Target, an ABC-type polar-amino-acid transporter: MPFLEIDDVHKSYGSTPVLRGISIDVEAHEVVCLIGASGSGKSTLLKCINALEPIDSGEIVLDGDPITGAGVDVNRLRRNVGMVFQSYNLFPHMSVLENITLAPMLVGGVAKDAAEAEAIDLLRRVGMEAKATAHPDSLSGGQQQRVAIVRAMAMKPQALLLDEITAALDPELVGDVLEIVRALAAEGMTMLLATHEMGFAKEVASQVCFLHQGQILERGIPEQIFTDPREERTQQFLHRVLASGRL

Starting design, a 68-residue minibinder: DIYEKLLKLFKKAVKEYEKDGKLSPETIKDFKKLFKLIKKSGSSPFFDLDEDASDSEIVNFFKSAIIL

Predicted complex (target, then binder):
Amino acid sequence: MPFLEIDDVHKSYGSTPVLRGISIDVEAHEVVCLIGASGSGKSTLLKCINALEPIDSGEIVLDGDPITGAGVDVNRLRRNVGMVFQSYNLFPHMSVLENITLAPMLVGGVAKDAAEAEAIDLLRRVGMEAKATAHPDSLSGGQQQRVAIVRAMAMKPQALLLDEITAALDPELVGDVLEIVRALAAEGMTMLLATHEMGFAKEVASQVCFLHQGQILERGIPEQIFTDPREERTQQFLHRVLASGRL
Amino acid sequence: DIYEKLLKLFKKAVKEYEKDGKLSPETIKDFKKLFKLIKKSGSSPFFDLDEDASDSEIVNFFKSAIIL
């Protein structure tokens, strides 16, 4: 059974449709990558899955529980799925450690000492232990994004939604962030990743979905999508990306 | 201490959100006051919001910052 079922999801902002009937199934331990141009609906879809944005119609089911419609337990959704944004969304007046421990303490009921010990262990795994007492304004963008990933991991989610998490980073910082995501994939983390990093998507994805104007025009395994795209729009998108050197 | 003010306000907001699925108008007002205080302290450009944020922007900030 799919861990995440997205069925005919529609979403507009005013009169401007953004999602026009998106259907995707994500299996447990699967890494699904969303590719497509800016404005194709990737970020909007992730926000709908994480209930930051309401859908207009369709259904989203998480681990057998509908997360759209009246009476949905949004707090259960939050504890099962984490999200990492292109902007880091770290609290500037909290230290790294305070940013990571806040939700485990306040939502998870974890005692301060235990939350801090786990946060330190997670920071060590991403090479950030020495920055535990630092504040976000003293960190590079790559360091802030690693902290944001650790913050999401501290809630022990069953899945992660990753929204263009390297797009704002200087090129020299991208590799360290992608290495963390690669390690999470190898450990079996269920992930839905919106990305322009085509080489990374080719490397880690079990499925690739090409979004164009709020629709999935083509989906398949990375080998098929990246070497034998069947839809003209997919071919054009990938040709443009290869010509720009973004592979 | 701004950290202590943030922690206290977030504790209140989490309890309200878990009970009601929303934040009270009082709690939203308290967030706006806190943003004003943070801005006066010469705070970081990493905050996307200030004291002029809409109620919905405050709720989405809270959801993205604590619940996610």
């Amino acid at each position: 059974m799919p861990f995440l079922e997205i069925d005919d999801v529609h979403k507009s902002y005013g009169s401007t449709p953004v999602l026009r009937g998106i259907s995707i199934d994500v299996e447990a331990h699967e890494v699904v990558c969303l590719i497509g141009a800016s404005g194709s609906g990737k970020s909007t879809l992730l926000k709908c899955i994480n209930a930051l944005e309401p859908i207009d119609s369709g259904e989203i089911v998480l681990d057998g529980d509908p997360i759209t419609g009246a009476g949905v337990d949004v707090n259960r959704l939050r504890r099962n799925v984490g999200m990492v944004f292109q902007s880091y969304n770290l609290f500037p007046h909290m230290s790294v450690l305070e940013n990571i421990t806040l939700a485990p303490m306040l939502v998870g009921g974890v005692a301060k000492d235990a939350a801090e010990a786990e946060a330190i262990d997670l920071l060590r795994r991403v090479g950030m232990e020495a920055k535990a007492t630092a504040h976000p304004d003293s960190l590079s963008g790559g360091q802030q994004q690693r902290v944001a990933i650790v913050r999401a991991m501290a809630m022990k989610p069953q899945a992660l939604l990753l929204d263009e998490i390297t797009a704002a980073l200087d090129p020299e910082l991208v590799g360290d962030v992608l290495e963390i995501v690669r390690a999470l994939a190898a450990e079996g983390m269920t992930m839905l990743l919106a990305t322009h990093e085509m080489g990374f998507a080719k490397e880690v994805a079990s499925q690739v979905c090409f979004l164009h104007q709020g629709q999935i025009l083509e989906r398949g395994i990375p080998e098929q999508i990246f070497t034998d795209p069947r839809e003209e729009r997919t071919q054009q998108f990938l040709h443009r990306v290869l010509a720009s050197g973004r592979l | 201490d701004i950290y202590e003010k943030l922690l206290k306000l977030f504790k209140k907001a989490v309890k309200e959100y878990e009970k009601d699925g929303k934040l009270s108008p009082e709690t939203i007002k308290d967030f706006k006051k806190l943003f004003k205080l943070i801005k006066k302290s010469g705070s970081s450009p990493f905050f996307d919001l200030d004291e002029d944020a809409s109620d919905s922007e405050i709720v989405n900030f809270f959801k993205s910052a604590i619940i996610l």

The site centered on a target loop bearing F91, P92, H93 and M94, beside a hydrophobic helical patch of L102, L106 and V107. Binder helix 1 lay across both. Helix 2 and the loop after it met target P92 and H93, while helix 3 and the tail reached from target F91 to L52 and R78. All structures and outcomes here were computed, by assessing the interfaces of predicted complexes, and none was measured. Each design was made from, and compared with, the best one so far, called the reference.

## Design 1

Four binder mutations, Y to R at position 3, L to E at 6, P to E at 25 and I to A at 67, were predicted to stabilize the complex. Binder Y3 and L6 had both rested against target M94. Now R3 formed a salt bridge with target E98, and E6 a hydrogen bond with target H93. Position 25 stayed off the interface, position 67 gave up target R78, and the binder shifted. The new polar pairs plausibly helped, though neither was tested alone. This design became the reference.

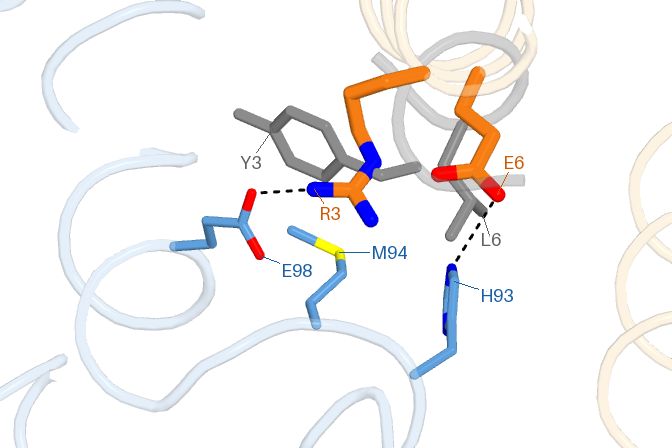
Y to R at position 3 and L to E at 6, with old side chains gray, new ones orange, and target H93, M94 and E98 blue. Throughout, dashed lines are the polar contacts of just the one model drawn; only those that persist from model to model count as bonds in the text.

## Design 2

With F to H at position 46, predicted binding was essentially unchanged. The phenylalanine had touched target Y88, G141 and Q144, whereas the more polar histidine found no lasting partner. Those contacts apparently contributed little, and the reference was kept.

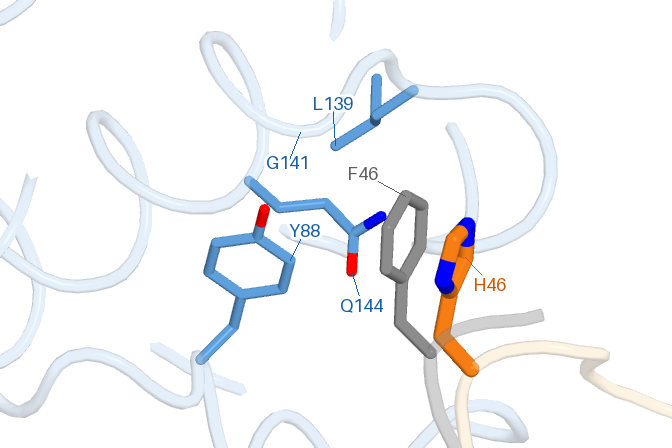
F to H at position 46, near target Y88, G141 and Q144.

## Design 3

Combining F to H at position 10, E to P at 18, I to V at 38 and A to T at 65 made predicted binding much weaker. Binder H10 put a polar ring against hydrophobic target F91 and L102 and fell short of L106. Binder E18 had made a backbone hydrogen bond to target N75 and a salt bridge with target R79; proline, which suits helices poorly, made neither. The shorter binder V38 lost target P92, while T65 stayed on target F91. Several of these losses may have added up.

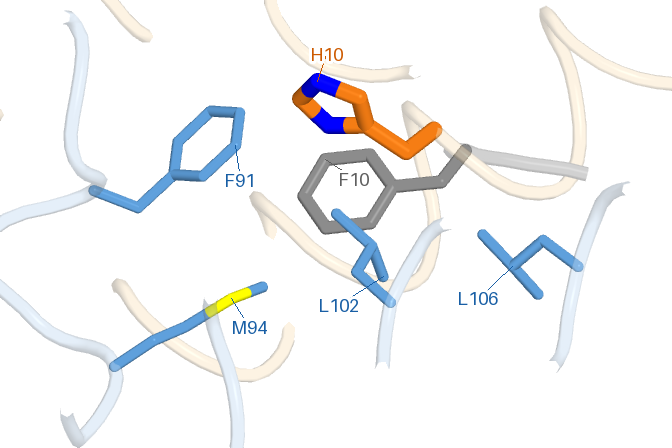
F to H at position 10, among target F91, L102 and L106.

## Design 4

The mutations E to Q at position 18, I to L at 38, F to L at 47 and A to V at 65 were predicted to destabilize the complex. Neutral glutamine lost the salt bridge to target R79, and binder L47 did not reach target P92 as the aromatic ring had. Positions 38 and 65 kept their partners, making 18 and 47 the likelier causes.

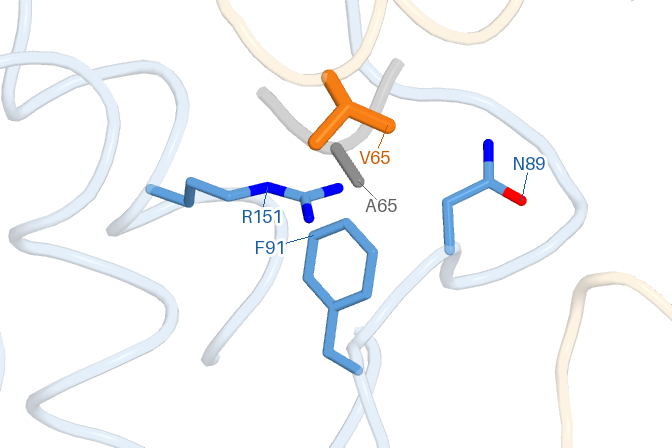
A to V at position 65, beside target N89, F91 and R151.

## Design 5

A single mutation, K to R at position 63, improved predicted binding. Lysine had simply leaned on target L52. Arginine kept that contact, lay against target R78 and donated a hydrogen bond to the backbone of target N50. Its flat guanidinium group can both stack and hydrogen-bond, which may have outweighed repulsion from the neighboring positive charge. Binder R63 was carried forward in the new reference.

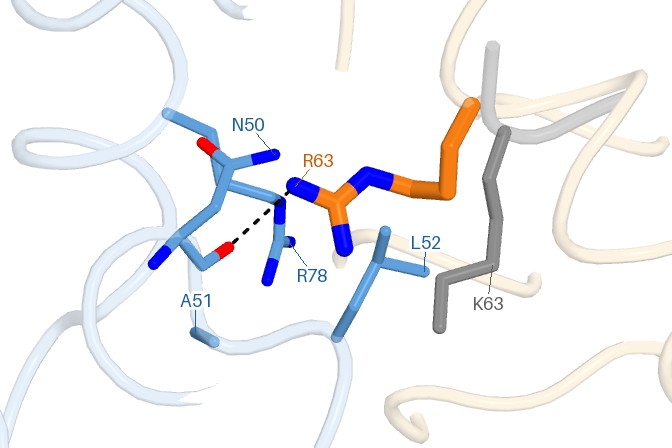
K to R at position 63, with target N50, L52 and R78.

## Design 6

Predicted binding was reduced by L to I at position 34, S to D at 44, F to R at 47 and F to M at 61. Binder D44 brought a negative charge close to target D137, where serine had been neutral, probably causing repulsion. Binder R47 left target P92, M61 lost target L90, and I34 gave up a marginal contact with target F91. The binder also moved, so the cost could not be assigned to one mutation.

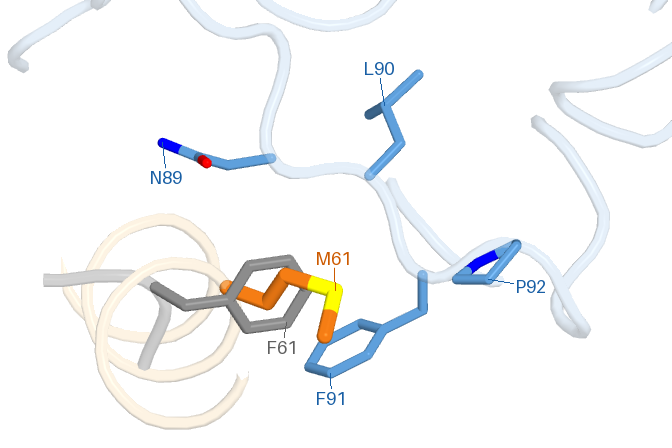
F to M at position 61, alongside target N89, L90 and F91.

## Design 7

A design with F to L at position 47, R to K at 63 and A to T at 65 was expected to be a much weaker binder. Restoring lysine undid the favorable mutation of design 5, removing the hydrogen bond to target N50, though one formed to the backbone of L52. Binder L47 again lost target P92. Binder T65 touched target N89 as well as F91, and its share in the result was unclear.

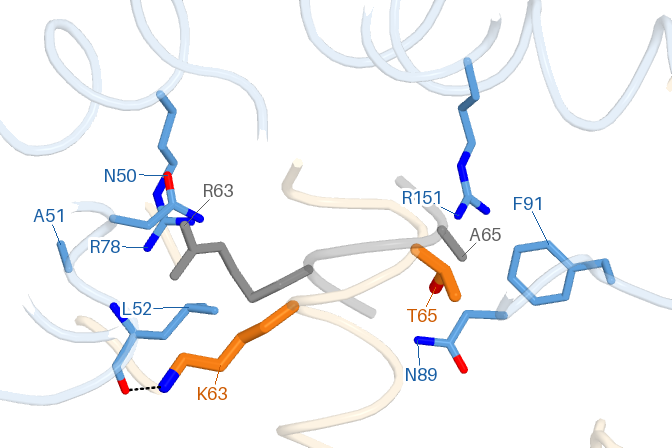
R to K at position 63 and A to T at 65, with target N50, L52, N89 and F91.

## Design 8

Together, E to L at position 6, F to L at 10, F to S at 61 and A to V at 65 left predicted binding about the same. Binder L6 traded the hydrogen bond to target H93 for nonpolar contact with F91 and M94. Binder L10 kept target L102 and L106 but not F91, and the small serine at 61 lost target N89, L90 and F91. Binder V65 added target R151. Gains and losses may have balanced as the binder repositioned, and the reference stood.

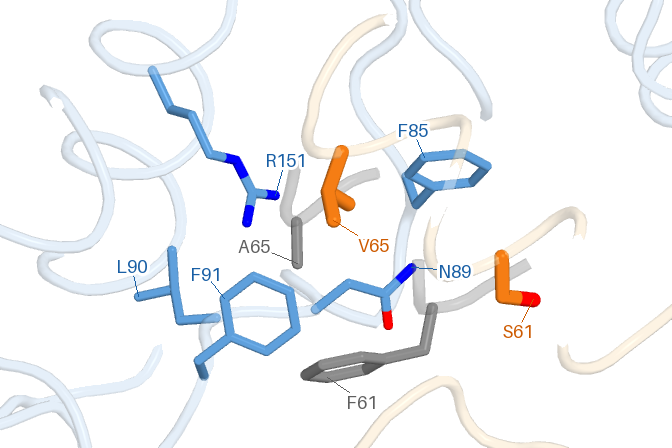
A to V at position 65 and F to S at 61, near target N89, L90, F91 and R151.

## Design 9

Predicted binding was far weaker after F to R at position 10, E to H at 18, I to N at 38 and R to E at 63. The binder could not be placed reliably, so there were no new contacts to interpret. In the reference, binder F10 had covered target F91, L102 and L106, and I38 had covered target P92 and H93. Polar replacements may have suited these largely nonpolar surfaces poorly.

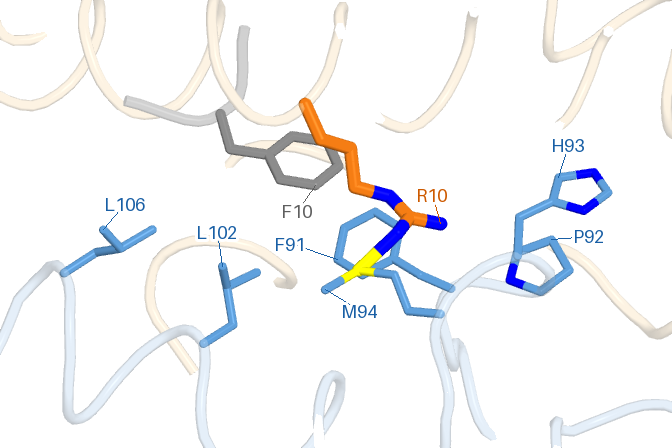
F to R at position 10, with target F91, L102 and L106.

## Design 10

The combination of I to M at position 38, A to L at 65, A to I at 67 and L to Q at 68 was predicted to destabilize the complex. The bulkier binder L65 met target N89 instead of F91, and polar Q68 left hydrophobic target V107 for glancing contacts. Binder M38 lost target P92, while position 67 remained peripheral. The whole binder shifted, perhaps to accommodate the leucine.

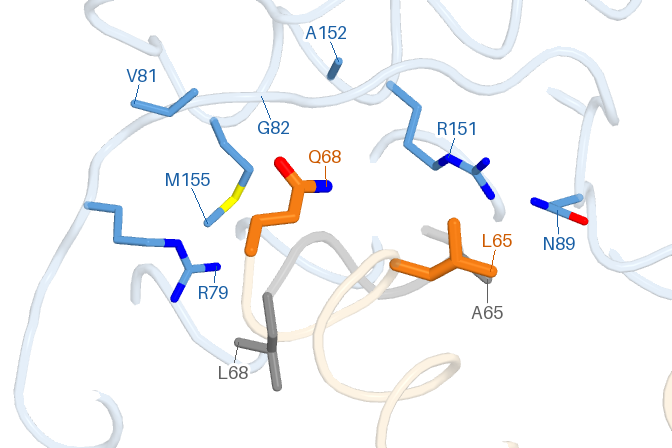
A to L at position 65 and L to Q at 68, near target R79, N89, R151 and M155.

## Design 11

Introducing E to W at position 6, F to W at 61 and R to Y at 63 greatly reduced predicted binding. No dependable model of the complex emerged. Binder E6 and R63 had hydrogen-bonded to target H93 and N50, and F61 had fitted against target N89, L90 and F91. Large rings could have disrupted any of these interactions.

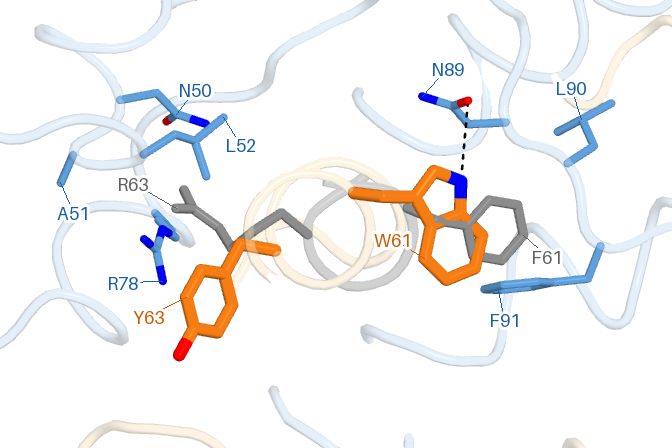
R to Y at position 63 and F to W at 61, with target N50, R78, N89 and F91.

## Design 12

With R to P at position 3, F to E at 46, I to V at 66 and L to A at 68, predicted binding was weaker. Proline removed the salt bridge to target E98, and alanine no longer reached target V107. Binder E46 exchanged ring packing for a hydrogen bond to target Q144, while V66 stayed on target L102. Since position 46 had tolerated histidine, the losses at 3 and 68 seemed the more probable causes.

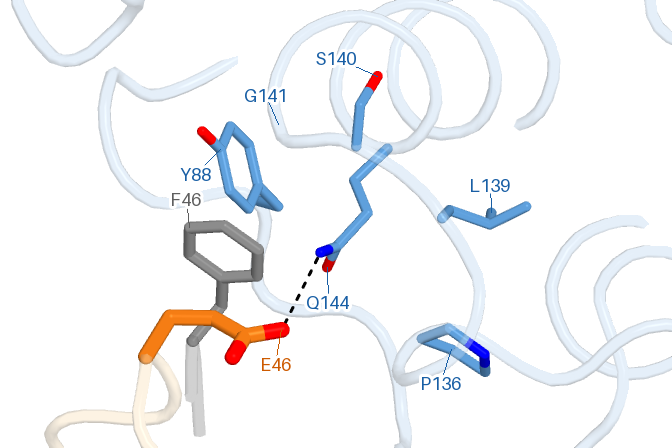
F to E at position 46, beside target Y88, G141 and Q144.

## Design 13

On its own, F to L at position 47 gave what was expected to be a weaker binder. Leucine lost the contact with target P92, and neighboring binder F46 slipped off target G141. Aromatic faces pack well on proline rings, so hydrophobicity alone was apparently insufficient here. This mutation probably also contributed to the outcomes of designs 4 and 7.

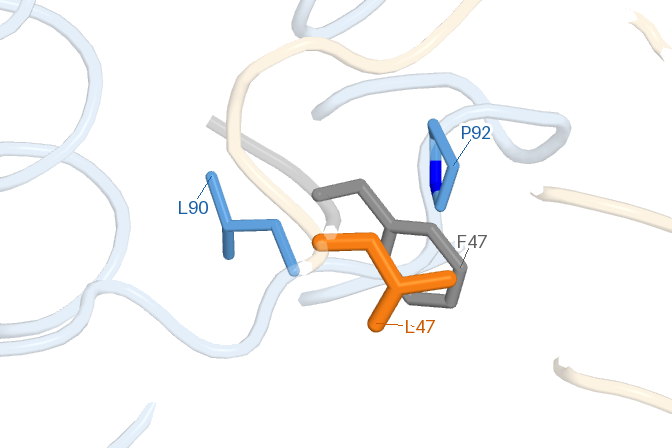
F to L at position 47, next to target L90 and P92.

## Design 14

The mutations F to I at position 47, F to I at 61, R to G at 63 and A to T at 65 were predicted to destabilize the complex severely. Binder I47 lost target P92, and I61 retained only target N89. Glycine, a poor helix former, gave up arginine's contacts with target N50 and R78. Binder T65 still met target F91, suggesting that the damage lay mainly at the other positions.

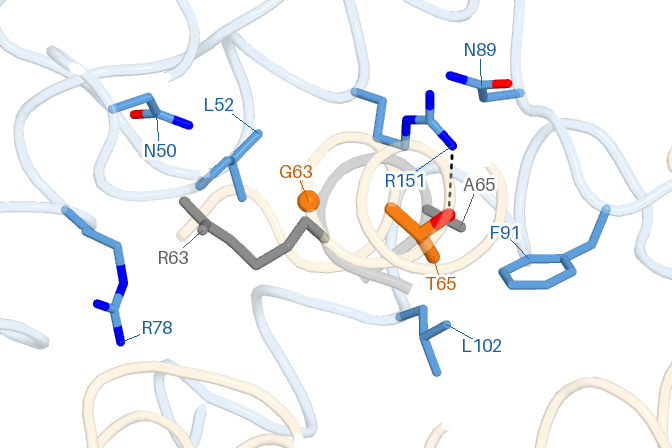
A to T at position 65 and R to G at 63, with target N50, L52, R78 and F91.

## Design 15

Predicted binding fell sharply with F to W at position 10, Y to A at 17, I to V at 38 and L to S at 68. The binder's placement was too uncertain to show why. Tryptophan may have been too large for the space beside target F91. The smaller residues at 17, 38 and 68 may also have lost their respective contacts with target R78, P92 and V107.

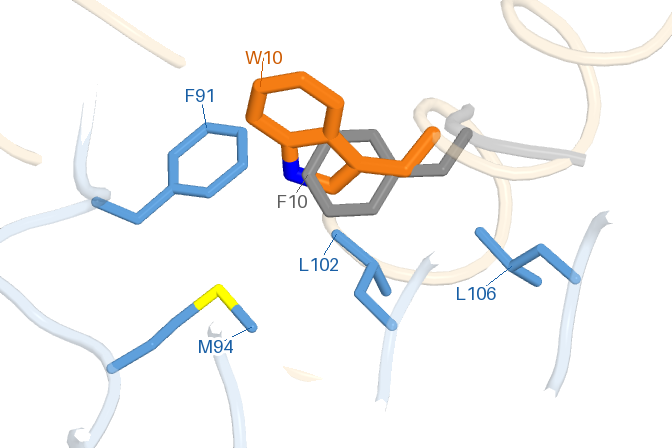
F to W at position 10, overlaid on the reference's pose, with target F91, L102 and L106.

## Design 16

With F to I at position 10, S to K at 43 and A to T at 65, predicted binding was stronger. Binder S43 had only grazed target D137, but lysine formed a salt bridge with it and lay along target P92, H93 and H135. Binder I10 kept target F91 while releasing L102 and L106, and threonine, like alanine before it, touched target F91. The lysine was the likeliest source of the gain, although it was not tested alone. All three mutations were kept.

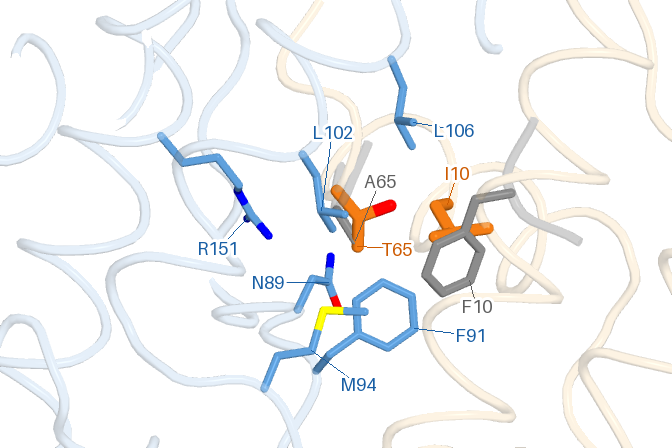
A to T at position 65 and F to I at 10, around target N89, F91, L102 and L106.

## The resulting binder

Design 16, which also carried the mutations of designs 1 and 5, was the best overall. Its interface was modelled with confidence, and its predicted binding was much stronger than that of the starting design.

Final sequence: DIREKELKLIKKAVKEYEKDGKLSEETIKDFKKLFKLIKKSGKSPFFDLDEDASDSEIVNFFRSTIAL

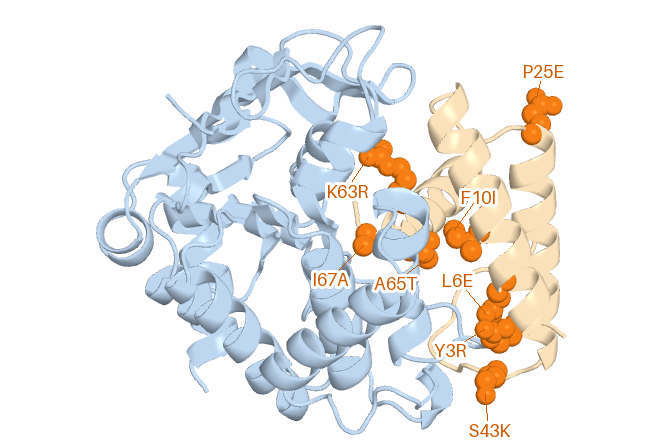
The whole final complex, with the target pale blue, the binder pale orange and side chains that differ from the start as orange spheres.

The predictions favored nonpolar cover over target F91 and P92, supplied by binder I10, I38, F47 and F61. The evidence for an aromatic ring was clearest at 47. Position 10 accepted phenylalanine, leucine or isoleucine, and F61 could be lost when other mutations accompanied it. Position 46 tolerated histidine, and 65 accommodated alanine, valine or threonine, depending on the other changes.

Around this center, the predictions favored complementary polar side chains: arginine at 3 for target E98, glutamate at 6 for target H93, lysine at 43 for target D137, and arginine at 63 for the backbone of target N50 and A51. Of these, only binder R63 was tested in isolation.

The predictions argued most directly against replacing the ring at 47. On the less certain evidence of combined mutations, they also disfavored polar or oversized residues at 10, a negative charge at 44 beside target D137, leucine at 65, and small or polar replacements for binder L68.